Side-chain swaps in an antibody Fv against a Nostoc pentapeptide repeat protein

The target, a pentapeptide repeat-containing protein from an unclassified Nostoc, possibly one domain of it: MRGVDLCNINLEGSILIIDLSGAILRKANLRNTLWGDHCSCQEADFSGSDFTGINNESSCVFLRCNFSNTIWNQADLWQSTFEDCDLTDVNFDNADFSEVKLYG

The starting antibody Fv: VH: EVQLQQSGPELEKPGASVKISCKASGYVSKYLVFNWVKQSNGKSLEWIGNIDLEDGETSYNQKFKGRATLTVDKSSSTAYMQLKSLTSEDSAVYYCARSRKGRALFRYWGQGTTLTVSS VL: DIQMTQSPASLSASVGETVTITCRASKNIDKKLAWYQQKQGKSPQLLVYNANLRKEGVPSRFSGSGSGTQFSLKINSLQPEDFGSYYCQHLDEYLTTFGGGTKLEIK

Predicted starting complex, target first:
């Protein structure tokens, strides 16, 4: 998926089990998505995207992704990892951040 | 779509055994835990036990230990609950529900299986 | 061995009213509590977890609160579709327990 332009894509309610590394998903609608195991996500650009209500079922690892200006309202992020991600101006209102690891 | 599909209604005699199935589909993770819940008289909920899909480890409510047996078929992502030595008090709706290993949050439920035990 | 005492057992209210259902744990369970709604003839559905976090898609008129041993589910501005039964659950992977339930009838 490196360099693939998926800006403004509507994936609401989808089950995500593919490798999104290197993808460009700026301002995407990712509401109520389920993020499965073995989902590798490195160096993806999610800036401005809406993650409201996501479920990270399998504790995905996000590595060097851009999450600036994203919304995570009511997200269930239990045991997720964010390594070296851009979290500038992120909104985590009512998110479950129990056991989340953050760098940045 | 994440889904739990249970086997159909059962009618049994006292003293018999019954085996109810619950198949997970849509998305199946290595963290999936099947839970079984009895609902009596359309009202009270009782947790029976759970089973880990990956390794088959079980936990039981003491009230059901020795009478309920939980098993799983990993290749088909299907859990089974066997209940033996049935009495009329076992007449109920039985639900499976899935949780993620590490917490008992029942995010998805099967449709329920009605068991009727009568002479 | 944690008992969940839920009250009231039944409740009648009119559309537009605000109701509160309570659940008491016999021991401190921190915020390890969930609320479920069961509409007539359907499976239970998750509303609230970790005492106060709404599952996505659950209307904001549902709010959970509490910690330790005392918990509440508040339903503001009741709607006709809110009719049904409500259950609290102690979130314990090895021995989870439910409250006795509250049947909510709309006048």
């Amino acid at each position: 998926m490196r360099g693939v332009d998926l800006c403004n894509i509507n994936l609401e309610g989808s089950i995500l089990i593919i490798d999104l590394s290197g993808a460009i998903l700026r301002k995407a609608n990712l509401r109520n998505t389920l993020w499965g195991d073995h989902c590798s996500c490195q160096e993806a650009d999610f800036s401005g995207s809406d993650f409201t209500g996501i479920n990270n079922e399998s504790s995905c690892v996000f590595l060097r992704c851009n999450f600036s200006n994203t919304i995570w309202n009511q997200a269930d992020l239990w045991q997720s990892t964010f390594e070296d991600c851009d979290l500038t101006d992120v909104n985590f209102d009512n998110a479950d951040f129990s056991e989340v690891k953050l760098y940045g | 779509e994440v889904q739990l599909q249970q086997s159909g209604p059962e009618l049994e005699k006292p003293g018999a055994s019954v085996k109810i199935s619950c198949k997970a589909s849509g998305y199946v993770s290595k963290y999936l835990v099947f839970n079984w819940v009895k609902q009596s008289n359309g009202k009270s909920l009782e947790w029976i036990g759970n089973i880990d899909l990956e390794d088959g480890e079980t936990s039981y409510n003491q009230k059901f230990k020795g009478r309920a047996t939980l098993t799983v078929d990993k290749s088909s992502s299907t859990a089974y609950m066997q209940l033996k030595s049935l009495t009329s008090e076992d007449s109920a709706v039985y639900y499976c529900a899935r949780s993620r290993k590490g917490r008992a949050l029942f995010r998805y439920w099967g449709q329920g299986t009605t068991l009727t035990v009568s002479s | 061995d944690i008992q969940m005492t839920q009250s009231p057992a039944s409740l009648s209210a009119s559309v537009g009213e605000t109701v509160t259902i309570t659940c008491r744990a016999s021991k401190n369970i921190d915020k390890k509590l969930a609320w479920y709604q069961q509409k007539q003839g359907k499976s239970p559905q998750l509303l609230v977890y970790n005492a106060n976090l709404r599952k996505e898609g659950v209307p904001s008129r549902f709010s959970g609160s509490g910690s330790g041993t005392q918990f509440s589910l508040k339903i503001n501005s009741l709607q006709p579709e809110d009719f049904g039964s409500y259950y609290c659950q102690h979130l314990d992977e090895y021995l989870t327990t439910f409250g006795g339930g509250t049947k909510l009838e709309i006048k």

The site lay in the target's loops. It offered acidic residues (Asp37, Glu57, Asp76, Asp96), an aromatic ring at Trp78 and a hydrophobic patch of Ile15, Ile17 and Leu34. Below, H: and L: mark the antibody's heavy and light chains, each numbered sequentially, and residues without a prefix belong to the target. All structures and binding effects here were computed, and none was measured.

The first round applied L:L53F to the starting design. In CDR-L2, L:Leu53 had rested against Asn94 and Asp96. The swap was predicted to impair binding severely. No reliable bound arrangement emerged, perhaps because a rigid ring fitted poorly where the smaller leucine had sat.

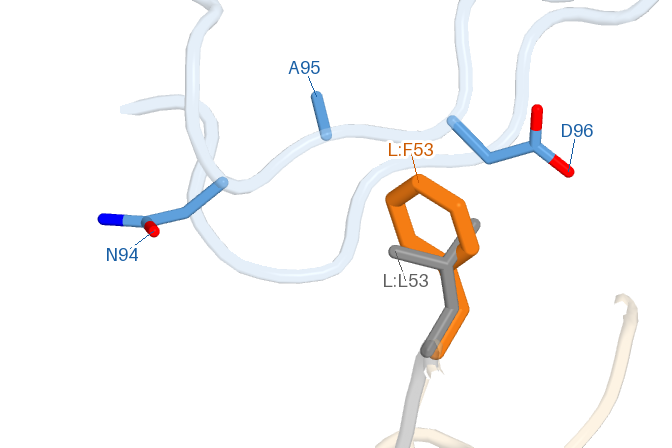
L:L53F near Asn94, Ala95 and Asp96, with the old side chain gray, the new one orange and target residues blue. Only one of the repeated predictions is pictured each time, with dashes for its possible hydrogen bonds; the description keeps to bonds found in a majority of the models.

Next, H:A104P replaced a CDR-H3 alanine that had no consistent contact with the target. The variant ranked about the same, so the starting design stayed. Proline made no lasting contact either, and the loop apparently tolerated its restricted backbone.

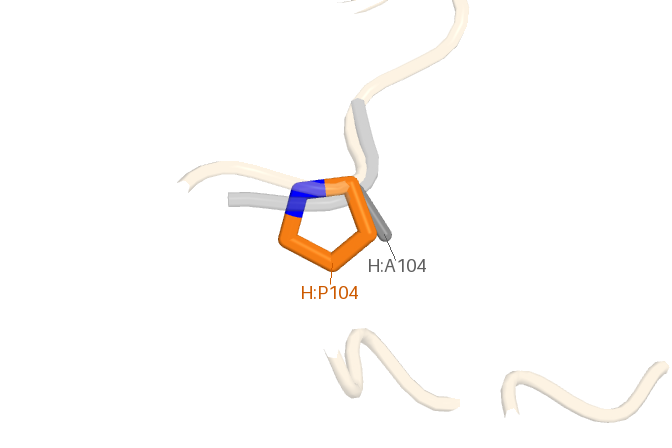
H:A104P, with no target residue close enough to draw.

L:Y49W changed a framework tyrosine that lay against Asp96. Predicted affinity increased, and this variant became the current lead. The tryptophan covered Ala75, Asp76 and Asp96 and hydrogen-bonded to Asp96. Nearby, L:Leu53 gained contact with Ala95, while L:Glu56 left Gly53. The indole probably helped by combining a broader surface with an NH donor suited to an acidic partner.

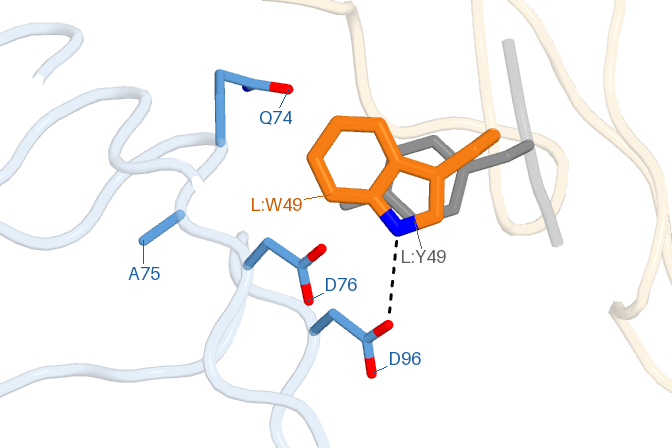
L:Y49W beside Gln74, Ala75, Asp76 and Asp96.

The following round tried H:Y27K in CDR-H1. H:Tyr27 had nestled against Ile15, Ile17, Leu34, Gly36 and Glu57, hydrogen-bonding to both the side chain and backbone of Asp37. The design ranked far worse and could not be placed with confidence. Lysine's charge might seem to suit the nearby acids, but its thin chain likely could not replace a ring on the hydrophobic patch.

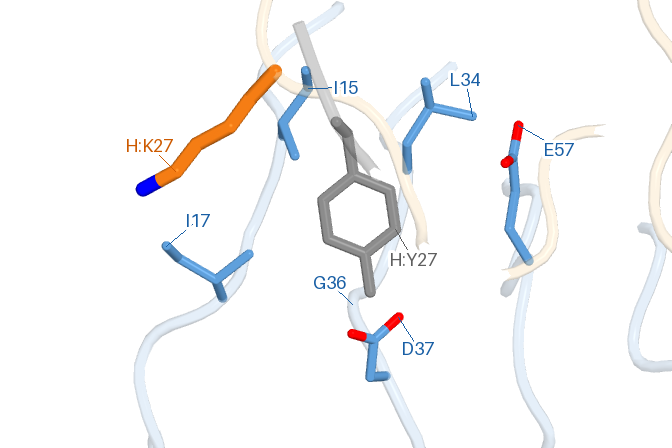
H:Y27K among Ile15, Ile17, Leu34, Gly36, Asp37 and Glu57.

With H:R107I, the swap fell on a CDR-H3 arginine that leaned on and hydrogen-bonded to Asn55 and formed a salt bridge with Asp76. Predicted affinity decreased sharply, and the binding geometry became uncertain. Short and nonpolar, isoleucine could supply neither polar interaction, which plausibly explained the loss.

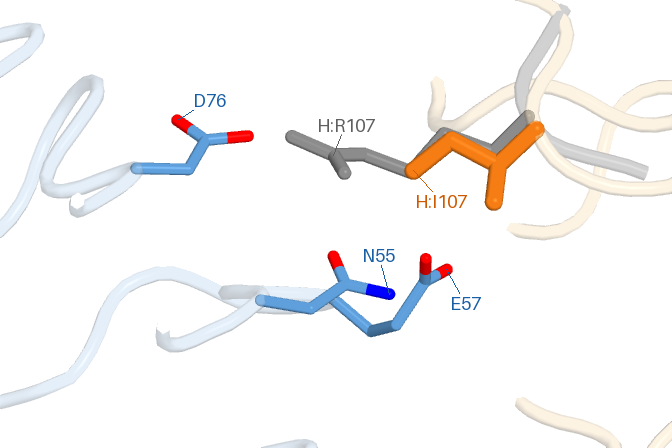
H:R107I laid onto the earlier design's pose, near Asn55, Glu57 and Asp76.

L:R54K altered a CDR-L2 residue whose backbone hydrogen-bonded to Gln74. The ranking hardly moved, and the current lead stood. Lysine kept the same bond, as one might expect when the main chain makes the contact.

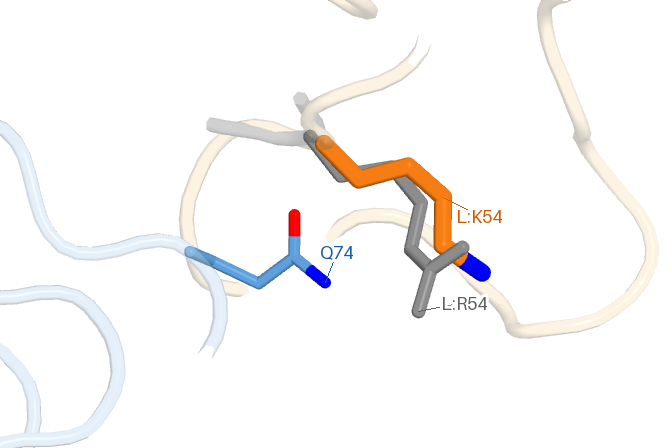
L:R54K next to Gln74.

Then came H:R100I in CDR-H3. H:Arg100 had lain along Glu57, Ser58 and Trp78, with hydrogen bonds to Ser59, Gln79 and the Trp78 backbone. This swap was predicted to impair binding greatly. The model found no convincing placement, presumably because isoleucine had no side-chain donors to sustain that network.

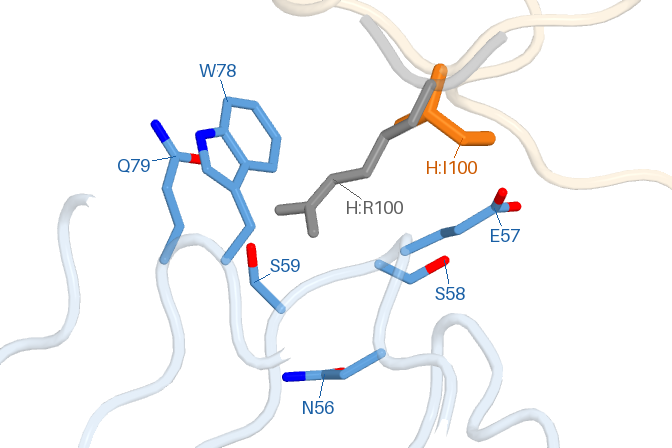
H:R100I facing Glu57, Ser58, Ser59, Trp78 and Gln79.

H:R100L put leucine in place of the same arginine, with the same contacts at stake. It ranked far worse than the current lead, again without a dependable bound structure. Moving the branch point did not help, suggesting that the missing reach and polar tip mattered more than the hydrocarbon's shape.

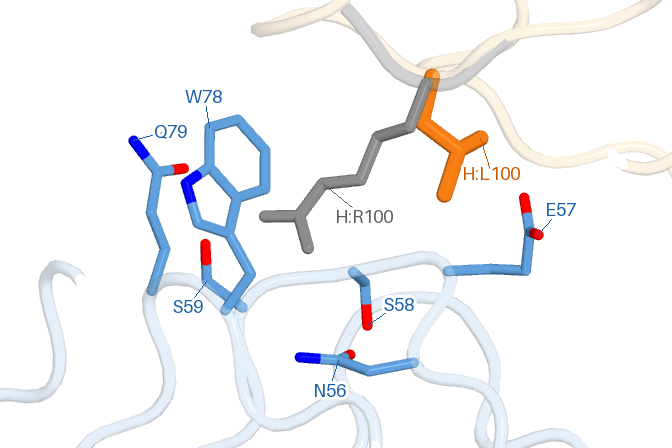
H:R100L laid onto the earlier design's pose, near Glu57, Ser59, Trp78 and Gln79.

In CDR-H1, H:Y31L replaced a tyrosine that touched only Ser58. Predicted affinity decreased steeply, and the complex was left poorly defined. That modest contact did not explain so large an effect, though a purely nonpolar side chain may have suited these polar surroundings badly.

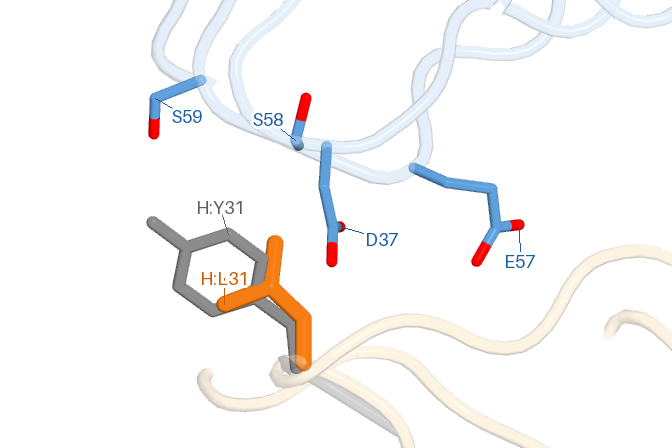
H:Y31L laid onto the earlier design's pose, near Asp37, Glu57, Ser58 and Ser59.

H:Y31E exchanged that tyrosine beside Ser58 for glutamate. The result ranked better and became the current lead, carrying L:Y49W with it. The glutamate only grazed Glu57, Ser58 and Ser59. Elsewhere, H:Arg107 settled against Asp76 and L:Arg54 lost its bond to Gln74. Glutamate's own contacts did not account for the gain, although both results at this position fitted a preference for a polar group.

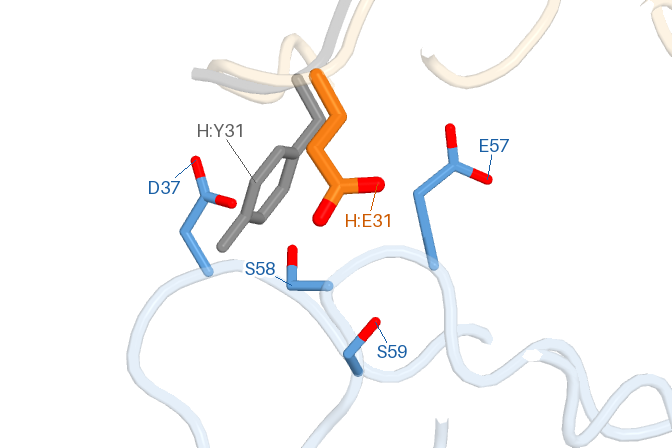
H:Y31E near Asp37, Glu57, Ser58 and Ser59.

H:R100I was then tried on this new background. Here the arginine lay against Glu57 and Trp78 and hydrogen-bonded to Ser59 and the backbones of Asn56, Glu57 and Trp78. The variant ranked worse. This time a bound structure was obtained, in which isoleucine touched only Glu57 and H:Ser29 gained a hydrogen bond to Asp37. That bond apparently could not make up for the arginine's network.

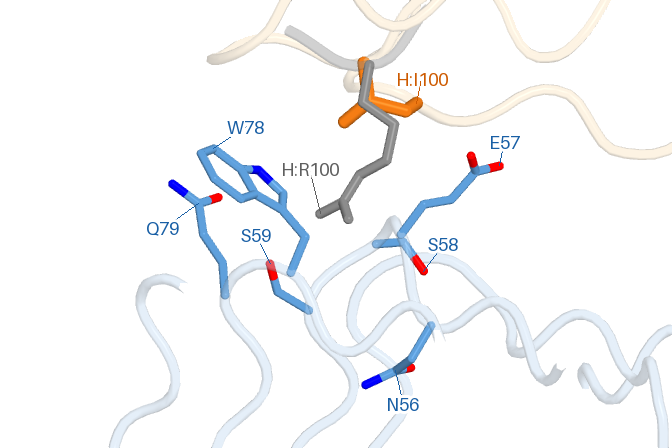
H:R100I beside Asn56, Glu57, Ser59 and Trp78.

Another round brought H:R103Y, at a CDR-H3 arginine that rested on Trp78 and formed salt bridges with Asp76 and Asp96. The change was predicted to impair binding strongly. Tyrosine still met Trp78 and hydrogen-bonded to Asp96, but the salt bridges were gone. L:Asn50 also lost its bond to Asp96, while L:Arg54 regained Gln74. A neutral hydroxyl seemed a poor substitute for a positive charge between the aspartates.

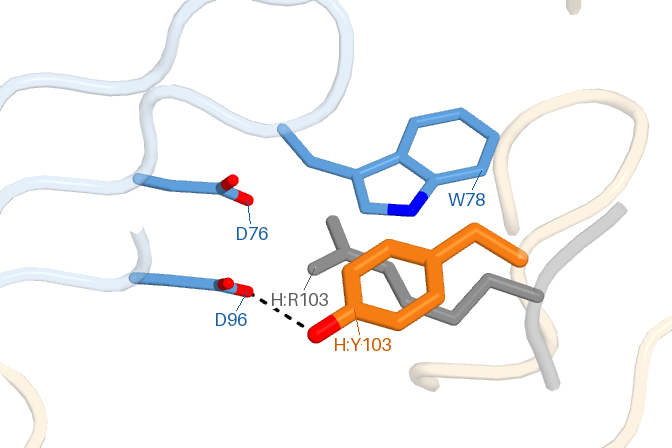
H:R103Y among Asp76, Trp78 and Asp96.

H:G102S added a small side chain to the neighbouring glycine, which just brushed Trp78. Predicted affinity was essentially unchanged, and the swap was not kept. Serine remained at the fringe of Trp78, and the bond from L:Arg54 to Gln74 reappeared without evident benefit.

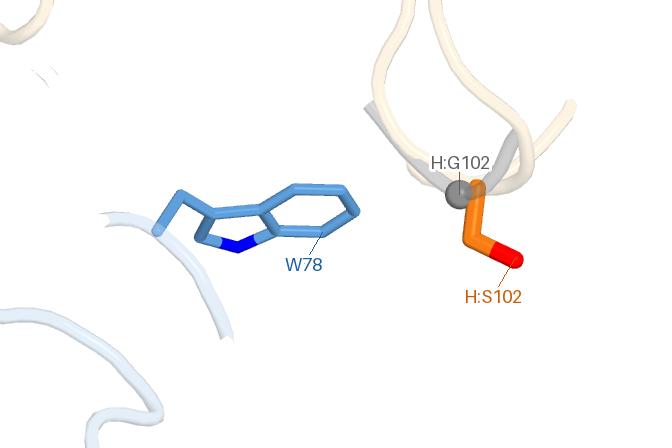
H:G102S near Trp78.

H:G102L placed a bulkier, hydrophobic residue at that same glycine on the edge of Trp78. It ranked level with the current lead, which stayed. Even leucine scarcely reached the ring, so side chains here probably pointed mostly away from the target.

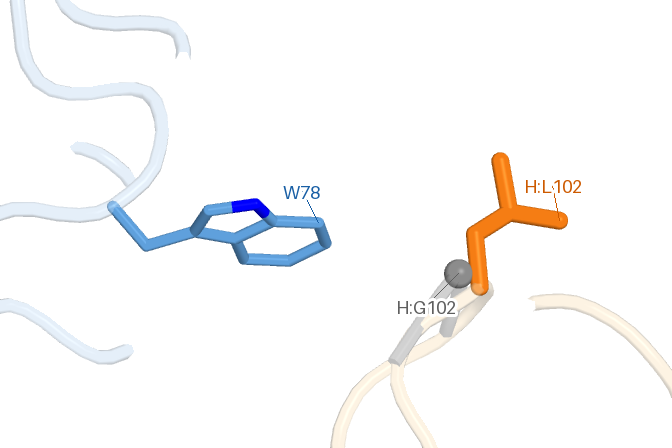
H:G102L near Trp78.

H:R100P returned to the arginine that bonded to Ser59 and the target backbone while lying on Glu57 and Trp78. Predicted affinity decreased. Proline kept touching Glu57 and Trp78 but made no hydrogen bonds. H:Tyr108 picked up a bond to Asn55 and contact with Glu57, whereas H:Tyr27 lost Glu57 and L:Asn50 lost Asp96. As with isoleucine and leucine, the absence of donors was the likely cost.

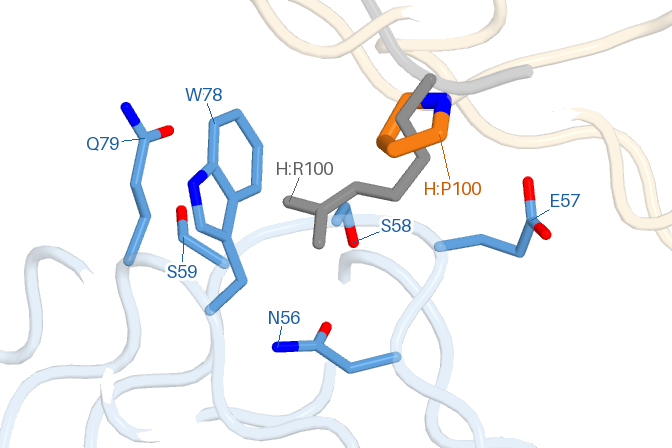
H:R100P beside Asn56, Glu57, Ser59 and Trp78.

H:R103N substituted asparagine for the arginine that paired with Asp76 and Asp96 and rested on Trp78. This design ranked far worse. Asparagine only skimmed Trp78 and engaged neither aspartate. H:Arg107 also stopped pressing against Asp76, though L:Arg54 recovered its bond to Gln74. Together with the tyrosine result, this suggested that polarity could not stand in for a long, positively charged side chain.

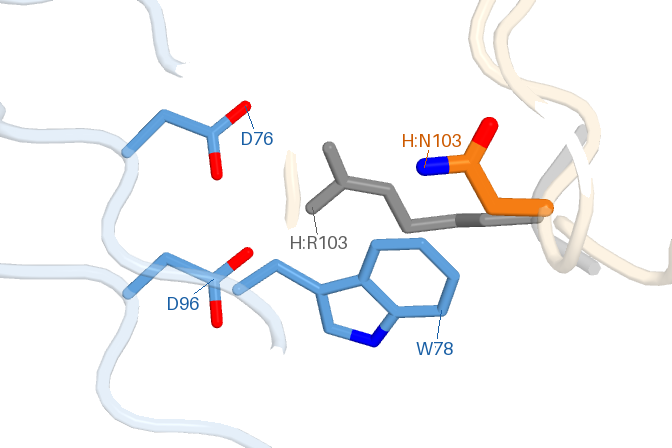
H:R103N near Asp76, Trp78 and Asp96.

The best design overall combined L:Y49W and H:Y31E. It ranked far better than the start, with moderate confidence in its predicted interface.

Its sequence: VH: EVQLQQSGPELEKPGASVKISCKASGYVSKELVFNWVKQSNGKSLEWIGNIDLEDGETSYNQKFKGRATLTVDKSSSTAYMQLKSLTSEDSAVYYCARSRKGRALFRYWGQGTTLTVSS VL: DIQMTQSPASLSASVGETVTITCRASKNIDKKLAWYQQKQGKSPQLLVWNANLRKEGVPSRFSGSGSGTQFSLKINSLQPEDFGSYYCQHLDEYLTTFGGGTKLEIK

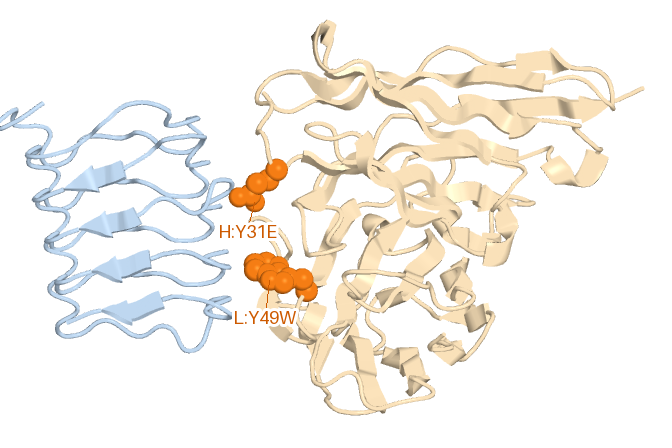
The whole final complex, with the target pale blue, the binder pale orange and the side chains that differ from the start as orange spheres.

The predictions favored a binder that met this acidic site with CDR-H3 arginines: H:Arg103 between Asp76 and Asp96, H:Arg107 at Asn55 and Asp76, and H:Arg100 donating hydrogen bonds to Ser59 and the nearby backbone. H:Arg98 also paired with Glu57, though it was never varied. Aromatic rings with a donor were favored in two places, with H:Tyr27 covering the hydrophobic patch while bonding to Asp37, and L:Trp49 spanning Gln74 to Asp76 while bonding to Asp96. Leucine was preferred at L:53, and glutamate at H:31 for less clear reasons.

The swaps to avoid, by these predictions, were uncharged replacements for the tested CDR-H3 arginines, lysine at H:27, leucine at H:31 and phenylalanine at L:53. H:102, H:104 and L:54 tolerated the changes tried but offered no predicted gain.